Designing a minibinder against an iron transport substrate-binding protein

The target is a bacterial iron complex transport system substrate-binding protein, or possibly one domain of it: MKIEKYAFGRMTVSGSTFTSDVVIFPERIRSPWWREEGHLLQLKDIEDILEYRPEALVIGTGYYGQMRVDPEVIEKLRDLNIDYYIQDSRKGMDIYNSLDTERKVGAFHLTC

The starting binder is a 76-residue miniprotein: SKEEALIKEFKEILSKYKEAKVEDHKKNGANLDYVLNDLKMIFKVFVDPFKASPKTAKELKKYYLKYKRLLKEALQ

Backbone model:
């Protein structure tokens, strides 16, 4: 999977354009990715990612970086030895595309 | 002016946001509360004291309230 383009509220991944939040797995894309609290990422919001057990997880916090990440998420990722990157979604795109592991996941908030 | 540019950007973002959410509704069904909360965050970002004067914030609020109504109508 490659992120080809990102603008506020819109992302093109491997030829498909999404207007709702996305989780990019190596072989599939989940969209819409709705969270219980739209601007707070909690453990319950990433259960499928944790079941997949990626080597690397990129968390895009929105165009303006307004999604917060619950400390419990960070603690869990550390406990599982998952390399994680938390950036606004513009920088998150660049990091995701630069990672050379095939077992990477990107979870992106596309608006604020 | 900076104020005119800010208002223009806000209006463009709201227009594109509404278009995207109407399209999402056709594909996946709407989560209206989620969309309205997201719209509120867009407004808050643009009203941040460092980005908008009180006078400009009033103008931004007019567009926020307009699009809140339009999204409620479109996503029912």
């Amino acid at each position: 999977m490659k992120i080809e383009k990102y603008a506020f509220g819109r992302m093109t991944v491997s030829g498909s354009t999404f207007t709702s939040d996305v989780v990019i797995f190596p072989e599939r894309i989940r969209s819409p990715w709705w969270r219980e609290e739209g601007h707070l990422l909690q453990l319950k919001d990433i259960e499928d990612i944790l079941e997949y057990r990626p080597e690397a997880l990129v968390i895009g916090t929105g165009y303006y970086g307004q999604m917060r990440v619950d400390p419990e998420v960070i603690e869990k990722l550390r406990d599982l030895n998952i390399d994680y990157y938390i950036q606004d979604s513009r920088k998150g795109m660049d990091i995701y595309n630069s990672l050379d592991t095939e077992r990477k996941v990107g979870a992106f908030h596309l608006t604020c | 002016s900076k104020e005119e540019a800010l208002i223009k950007e806000f209006k463009e973002i709201l227009s594109k946001y509404k278009e995207a959410k109407v399209e999402d509704h056709k594909k996946n069904g709407a989560n209206l509360d989620y969309v309205l909360n997201d719209l509120k965050m867009i407004f808050k970002v643009f009203v941040d004291p460092f980005k908008a004067s009180p006078k400009t914030a009033k103008e931004l609020k007019k567009y926020y309230l307009k699009y809140k109504r339009l999204l409620k109508e479109a996503l029912q």

The site is built mostly from target loops. On the binder's first helix, I13 rests against target F8, Y17 meets target T111, and A20, K21 and D24 gather around target T19. In the binder's connecting loop, N28 and N31 touch target P32 and W34. On its second helix, Y34 lies across target W34, R35 and G38, D38 hydrogen-bonds to target T111, and M41, I42, V45 and F46 cover a patch formed by target F8, H39, Y64, Q66 and C112.

Every structure and binding outcome described here is computed, and none has been measured. Each design is made from, and compared with, the best one so far, called the parent.

What does Y17P/M41Y do to the starting binder? It is predicted to destabilize the complex greatly. In the parent, Y17 contacts target T111, and M41 nestles among target H39, Q66 and C112. The mutant cannot be placed reliably, so its contacts are unknown. Proline lacks the amide hydrogen that a helix relies on and may distort the first helix, though the bulkier tyrosine could also contribute.

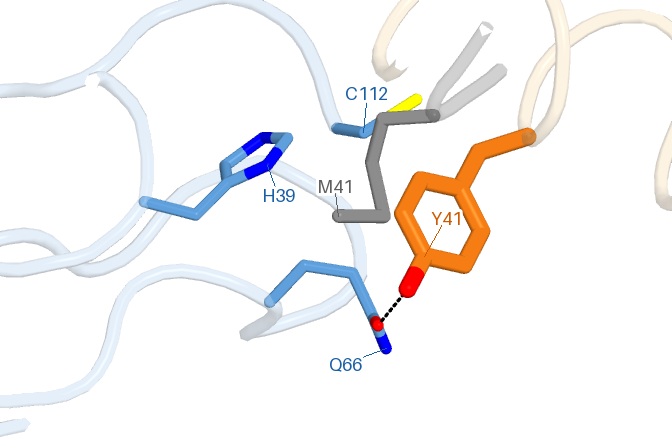
M41Y beside target H39, Q66 and C112, with the old side chain gray, the new one orange and target residues blue. Each close-up shows one of several predicted models, with close polar atoms joined by dashes; only those that persist from model to model count as bonds in the text.

How does M41I/F46Y fare? The modelled interface deteriorates sharply. Binder M41 and F46 cover neighboring parts of the site, the latter against target Y64, and with both replaced no dependable binding mode emerges. Branched isoleucine may lack methionine's reach, or the added hydroxyl may be awkward to bury.

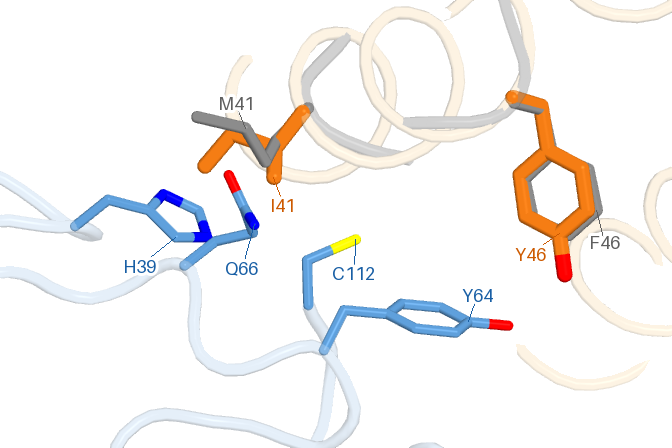
M41I/F46Y laid onto the parent's pose, with target H39, Y64, Q66 and C112.

What follows from E9Y/D38N? The pair is predicted to be deleterious. Binder Y9 hydrogen-bonds to target Y64, which E9 only grazed, and binder K21 gains a bond to target S20. However, binder N38 keeps the hydrogen bond to target T111 without the accompanying packing, and binder F46 loses contact with target Y64. The lost packing may outweigh the new bonds.

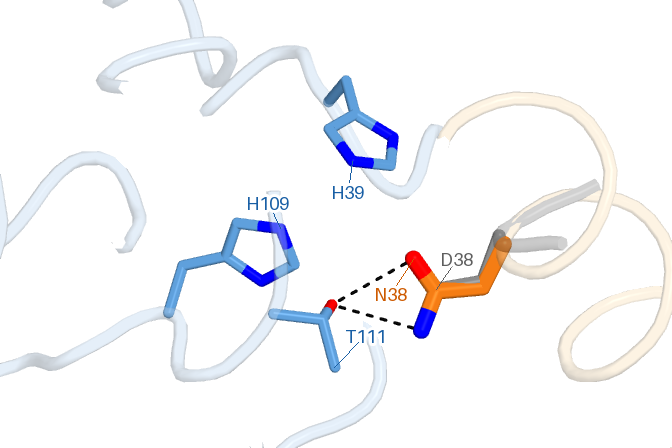
D38N with target H39, H109 and T111.

What is the effect of I13V/M41S? This design is predicted to destabilize the complex. Binder V13 still rests on target F8, but S41 only brushes target H39, giving up methionine's packing on target H39, Q66 and C112. Binder Y34 also loses its hydrogen bond to target R35. New bonds from binder K21 and K27 to target S20 and T17 apparently do not compensate for the uncovered patch.

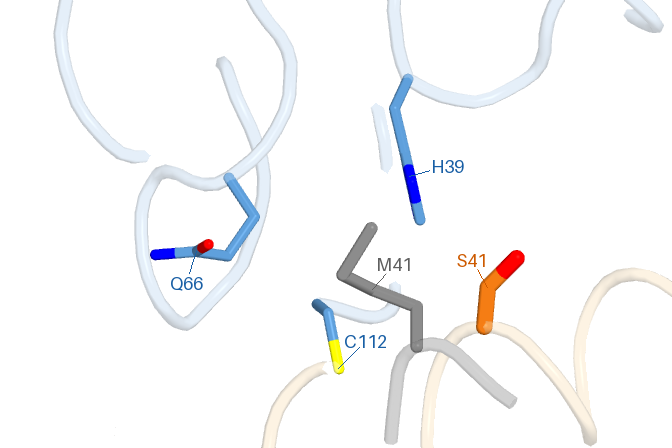
M41S with target H39, Q66 and C112.

How does the complex respond to I13N/N28Y? The modelled interface improves greatly, and this design becomes the parent. Binder N13 preserves the packing on target F8 and adds a hydrogen bond to target Y64. Binder Y28 likewise stays against target P32 while reaching target S20 with a hydrogen bond. Elsewhere, binder K21 gains a bond to target S20, and binder Y34 loses one to target R35. Both mutations add a polar contact without sacrificing packing, a plausible source of the gain, though their shares cannot be separated.

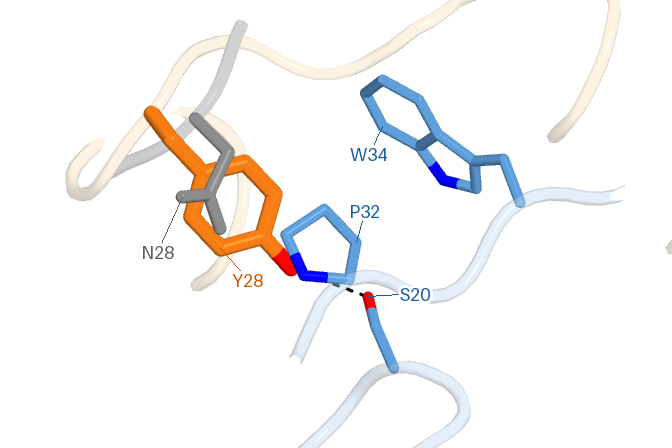
N28Y with target S20, P32 and W34.

What happens with Y17F/D24S? It is predicted to be beneficial, and both mutations are carried forward. Binder F17 contacts target T111 as tyrosine did, so the hydroxyl appears dispensable. Binder S24 retains aspartate's hydrogen bonds to target T19 and S20 and adds one to the T19 backbone. Target T19 also gains a bond from the backbone of binder A20 and packing from binder E23, while binder K21 releases target S20. The smaller serine may let the helix settle closer.

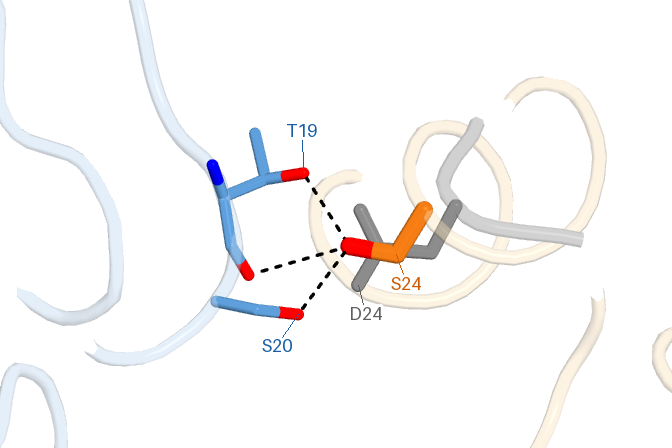
D24S with target T19 and S20.

Where does M41F/P49H lead? The pair is predicted to stabilize the complex and gives the new parent. Binder M41 had by now been packing only on target H39, whereas F41 spans target H39, Q66 and C112, suggesting that a broad, flat ring suits this patch. Binder P49 had no consistent partner, but H49 both lies against target Q66 and hydrogen-bonds to it. Further bonds join binder K27 to the target T17 backbone and binder D38 to target H39. Either mutation, or both, could be responsible.

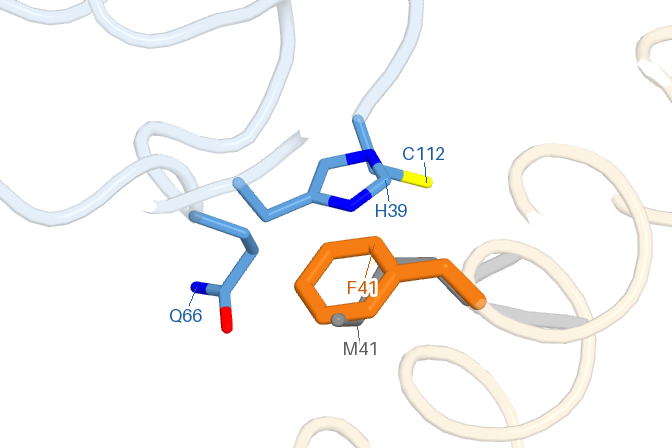
M41F with target H39, Q66 and C112.

What comes of A20V/S24V? The predicted effect is strongly deleterious. Binder V20 still touches target T19 but loses the backbone hydrogen bond, and V24 has no hydroxyl to maintain serine's bonds to target T19 and S20. Nearby contacts from binder K21, E23 and K27 disappear too, as though the branched side chains hold this stretch of helix away from the target.

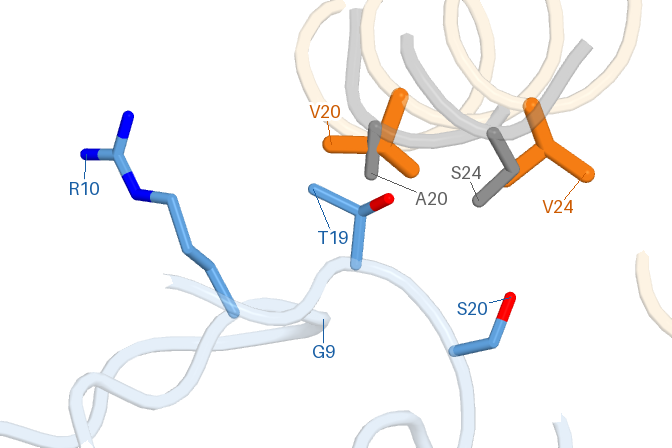
A20V/S24V with target G9, R10, T19 and S20.

How does Y34D/F41L compare with the parent? Its modelled interface is much poorer. Binder Y34 lay on target W34 and G38 and hydrogen-bonded to the target R35 backbone, while the short, charged D34 finds no lasting contact. Binder L41 keeps target H39 and C112 but misses Q66. Some packing appears elsewhere, yet the first helix loses hydrogen bonds to target T17 and T19, which suggests that removing the rings shifts the whole binder.

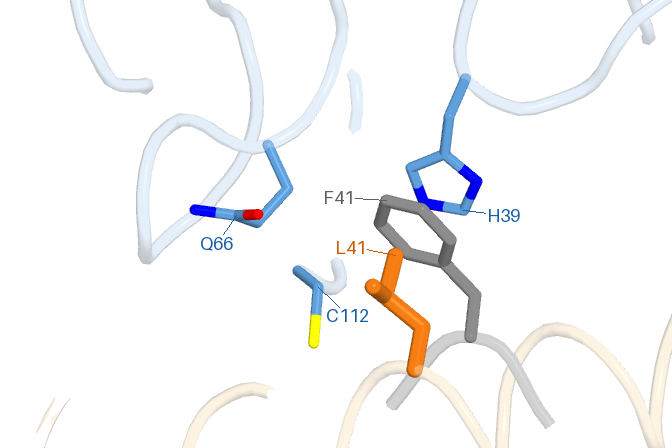
F41L with target H39, Q66 and C112.

What does A20E/Y34S bring? It is predicted to destabilize the complex severely, and no trustworthy arrangement of the two proteins results. Binder A20 sits snugly against target T19, where glutamate may not fit. Serine at binder position 34 is probably too small to replace a ring lying across target W34 and G38.

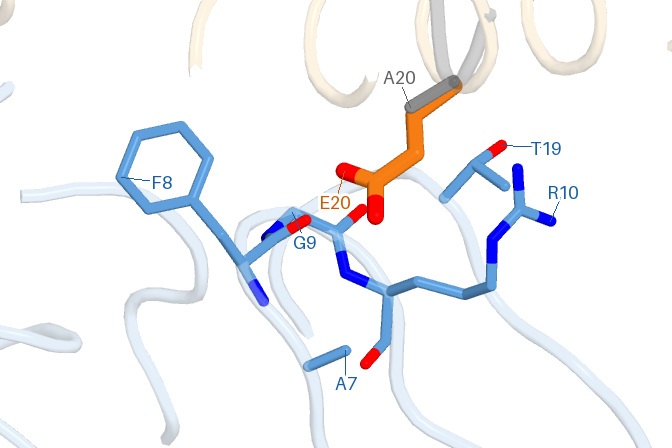
A20E laid onto the parent's pose, with target A7, F8, G9, R10 and T19.

What about E9D/Y28I? This pair is predicted to be highly deleterious. In the parent, E9 touches and hydrogen-bonds to target Y64, while Y28 links target S20 and P32. The mutant's position is too uncertain to read contacts from, but aspartate has less reach than glutamate, and an isoleucine side chain cannot reproduce tyrosine's hydrogen bond.

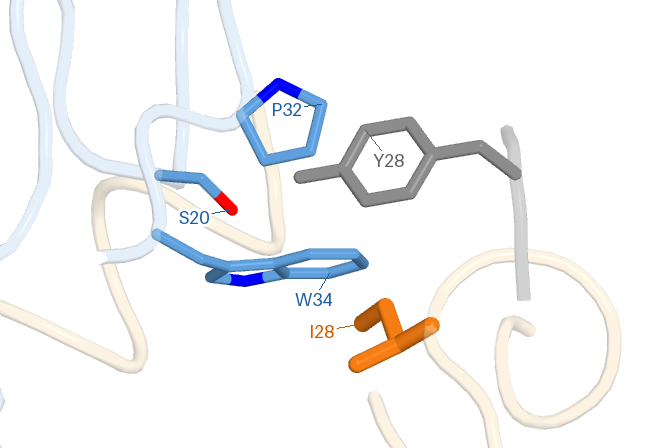
Y28I laid onto the parent's pose, with target S20, P32 and W34.

How does N13F/F41L turn out? The modelled interface deteriorates drastically, leaving no reliable docking geometry. Phenylalanine at binder position 13 cannot supply asparagine's hydrogen bond to target Y64 and might crowd target F8. Leucine at binder position 41 offers a smaller surface to target H39, Q66 and C112, although neither design containing it isolates its effect.

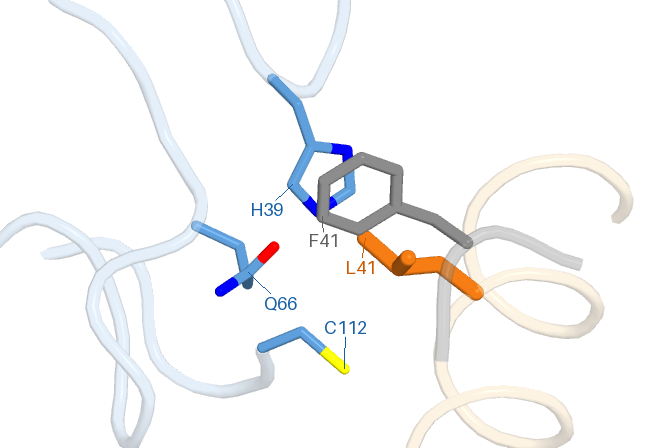
F41L with target H39, Q66 and C112.

What results from E9R/E23Q? A large destabilization is predicted. The parent uses E9 to engage target Y64 and E23 to form a salt bridge with target R10. The mutations reverse the first charge and remove the second, which may make the helix a poorer electrostatic match. With no convincing placement of the mutant, that remains an inference.

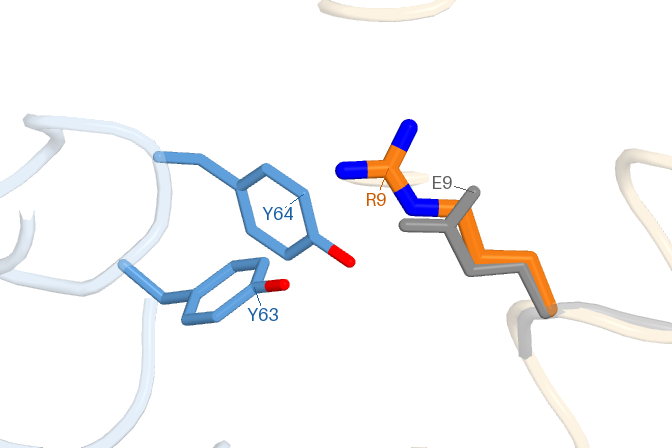
E9R laid onto the parent's pose, with target Y63 and Y64.

What does K21H/F41A change? It is predicted to be strongly deleterious. Binder K21 hydrogen-bonded to the target T19 backbone, but H21 merely skims target T19 and S20. Binder A41 hardly reaches target H39, leaving the patch under the former ring largely bare. Binder E23, S24 and K27 also lose contacts, so the damage seems to involve both helices.

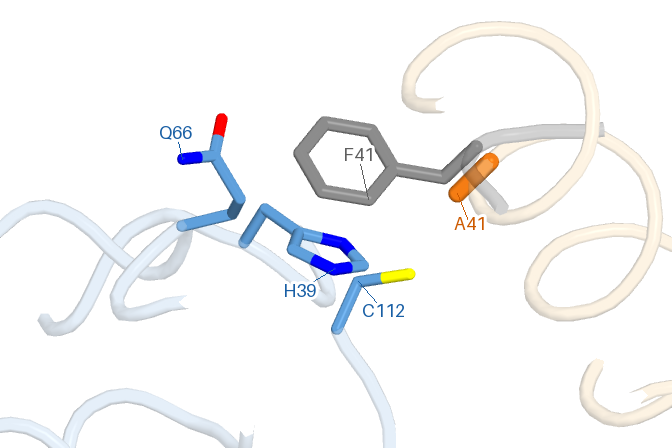
F41A with target H39, Q66 and C112.

How does the interface take K16W/Y34W? In the model it deteriorates greatly. Binder position 16 remains at the fringe, near target F8. At binder position 34, tryptophan only grazes the target's own W34 and gives up tyrosine's contacts with target R35 and G38. The first helix also loses contacts with target T19 and T111. A larger aromatic ring apparently does not guarantee more packing.

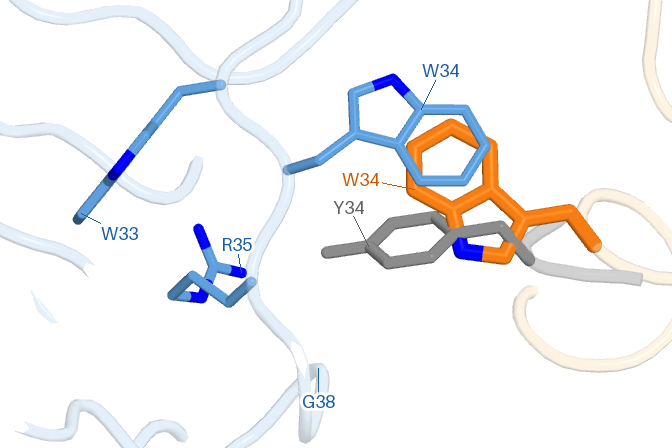
Binder Y34W with target W33, W34, R35 and G38.

What is the outcome of E23Y/F41N? The pair is predicted to destabilize the complex substantially. Binder Y23 rests on target T17, at the cost of glutamate's salt bridge to target R10 and packing on target T19. The small, polar binder N41 holds none of phenylalanine's contacts. Binder K27 and Y28 also lose their holds on target T17 and P32, so the new packing seems a poor exchange.

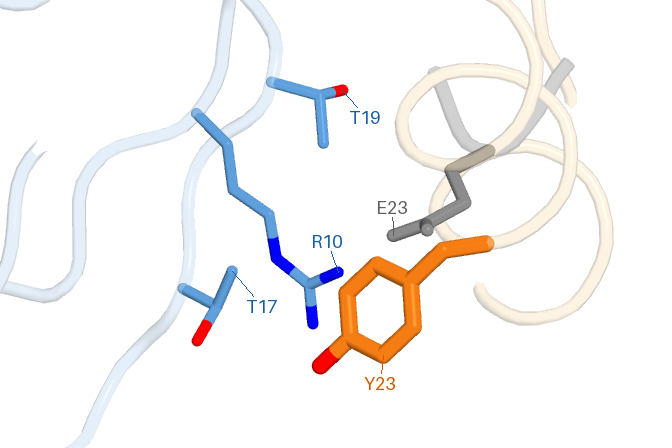
E23Y with target R10, T17 and T19.

What happens when Y28N/H49P restores two starting residues? The reversal is predicted to be deleterious. Binder N28 lacks the hydrogen bond to target S20 and scarcely meets target P32. Binder P49 gives up target Q66, and its neighbor F50 comes off target Y64. This supports a contribution from binder Y28, H49 or both, without distinguishing between them.

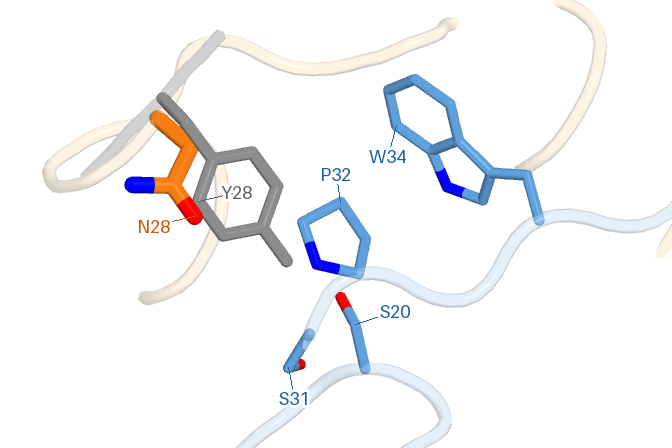
Y28N with target S20, S31, P32 and W34.

How does E19D/D38L perform? The modelled interface deteriorates severely, and the binder's placement becomes uncertain. Binder E19 had only a glancing contact with target R10, whereas D38 hydrogen-bonded to target H39 and T111. Leucine's side chain cannot satisfy those polar partners, making it the likelier cause, though it is not tested alone.

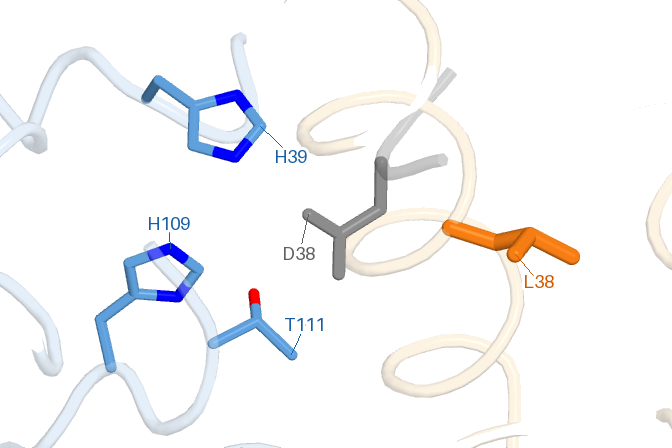
D38L laid onto the parent's pose, with target H39, H109 and T111.

What does Y34F/F41Y do, removing a hydroxyl from one ring and adding one to another? It is predicted to be highly deleterious. Binder F34 stays on target W34 but loses target G38 and the hydrogen bond to the target R35 backbone. Binder Y41 keeps phenylalanine's packing and bonds to the target Q66 backbone, while binder H49 loses its bond to that residue. The hydroxyl may be needed at position 34, disruptive at position 41, or both.

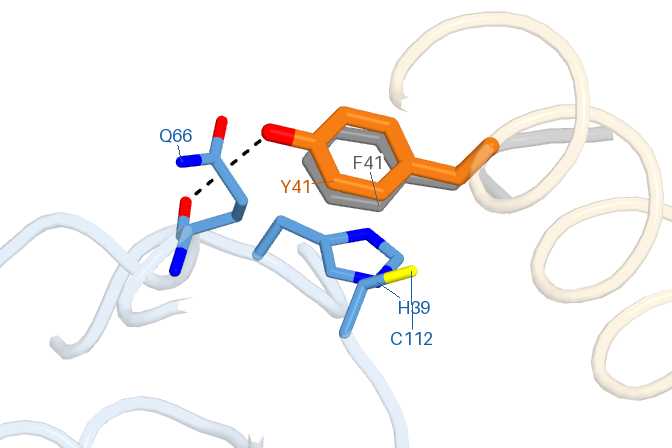
F41Y with target H39, Q66 and C112.

The best design overall carries I13N/Y17F/D24S/N28Y/M41F/P49H. Its interface is modelled with confidence, and it is predicted to form a far more stable complex than the starting binder.

Its sequence is: SKEEALIKEFKENLSKFKEAKVESHKKYGANLDYVLNDLKFIFKVFVDHFKASPKTAKELKKYYLKYKRLLKEALQ

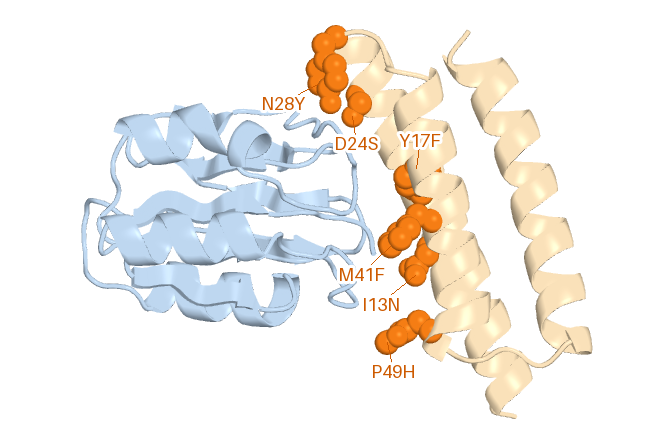
The whole final complex, with the target pale blue, the binder pale orange and side chains that differ from the start shown as orange spheres.

What does this target want from a binder? On the first helix, the predictions favor small residues facing target T19 and S20, with alanine at binder position 20 and a hydrogen-bonding serine at 24. Around them, binder K21 and K27 reach the target backbone, and binder E23 pairs with target R10. Polar binder E9 and N13 suit target Y64, while binder F17 supplies a ring against target T111. In the loop, binder Y28 combines packing on target P32 with a bond to target S20.

On the second helix, the predictions favor tyrosine at 34 for target W34, R35 and G38, aspartate at 38 for target H39 and T111, and phenylalanine at 41 for target H39, Q66 and C112. Hydrophobic binder I42, V45, F46 and F50 extend that surface, and binder H49 adds a polar contact with target Q66.

They disfavor designs with proline in the middle of the first helix, larger or branched residues at 20 and 24, replacements for binder Y34 and F41, or loss of the acidic contacts at 9, 23 and 38. Because the mutations all come in pairs, these preferences are inferred from combinations. The designs predicted to do best add hydrogen bonds while keeping the packing around them.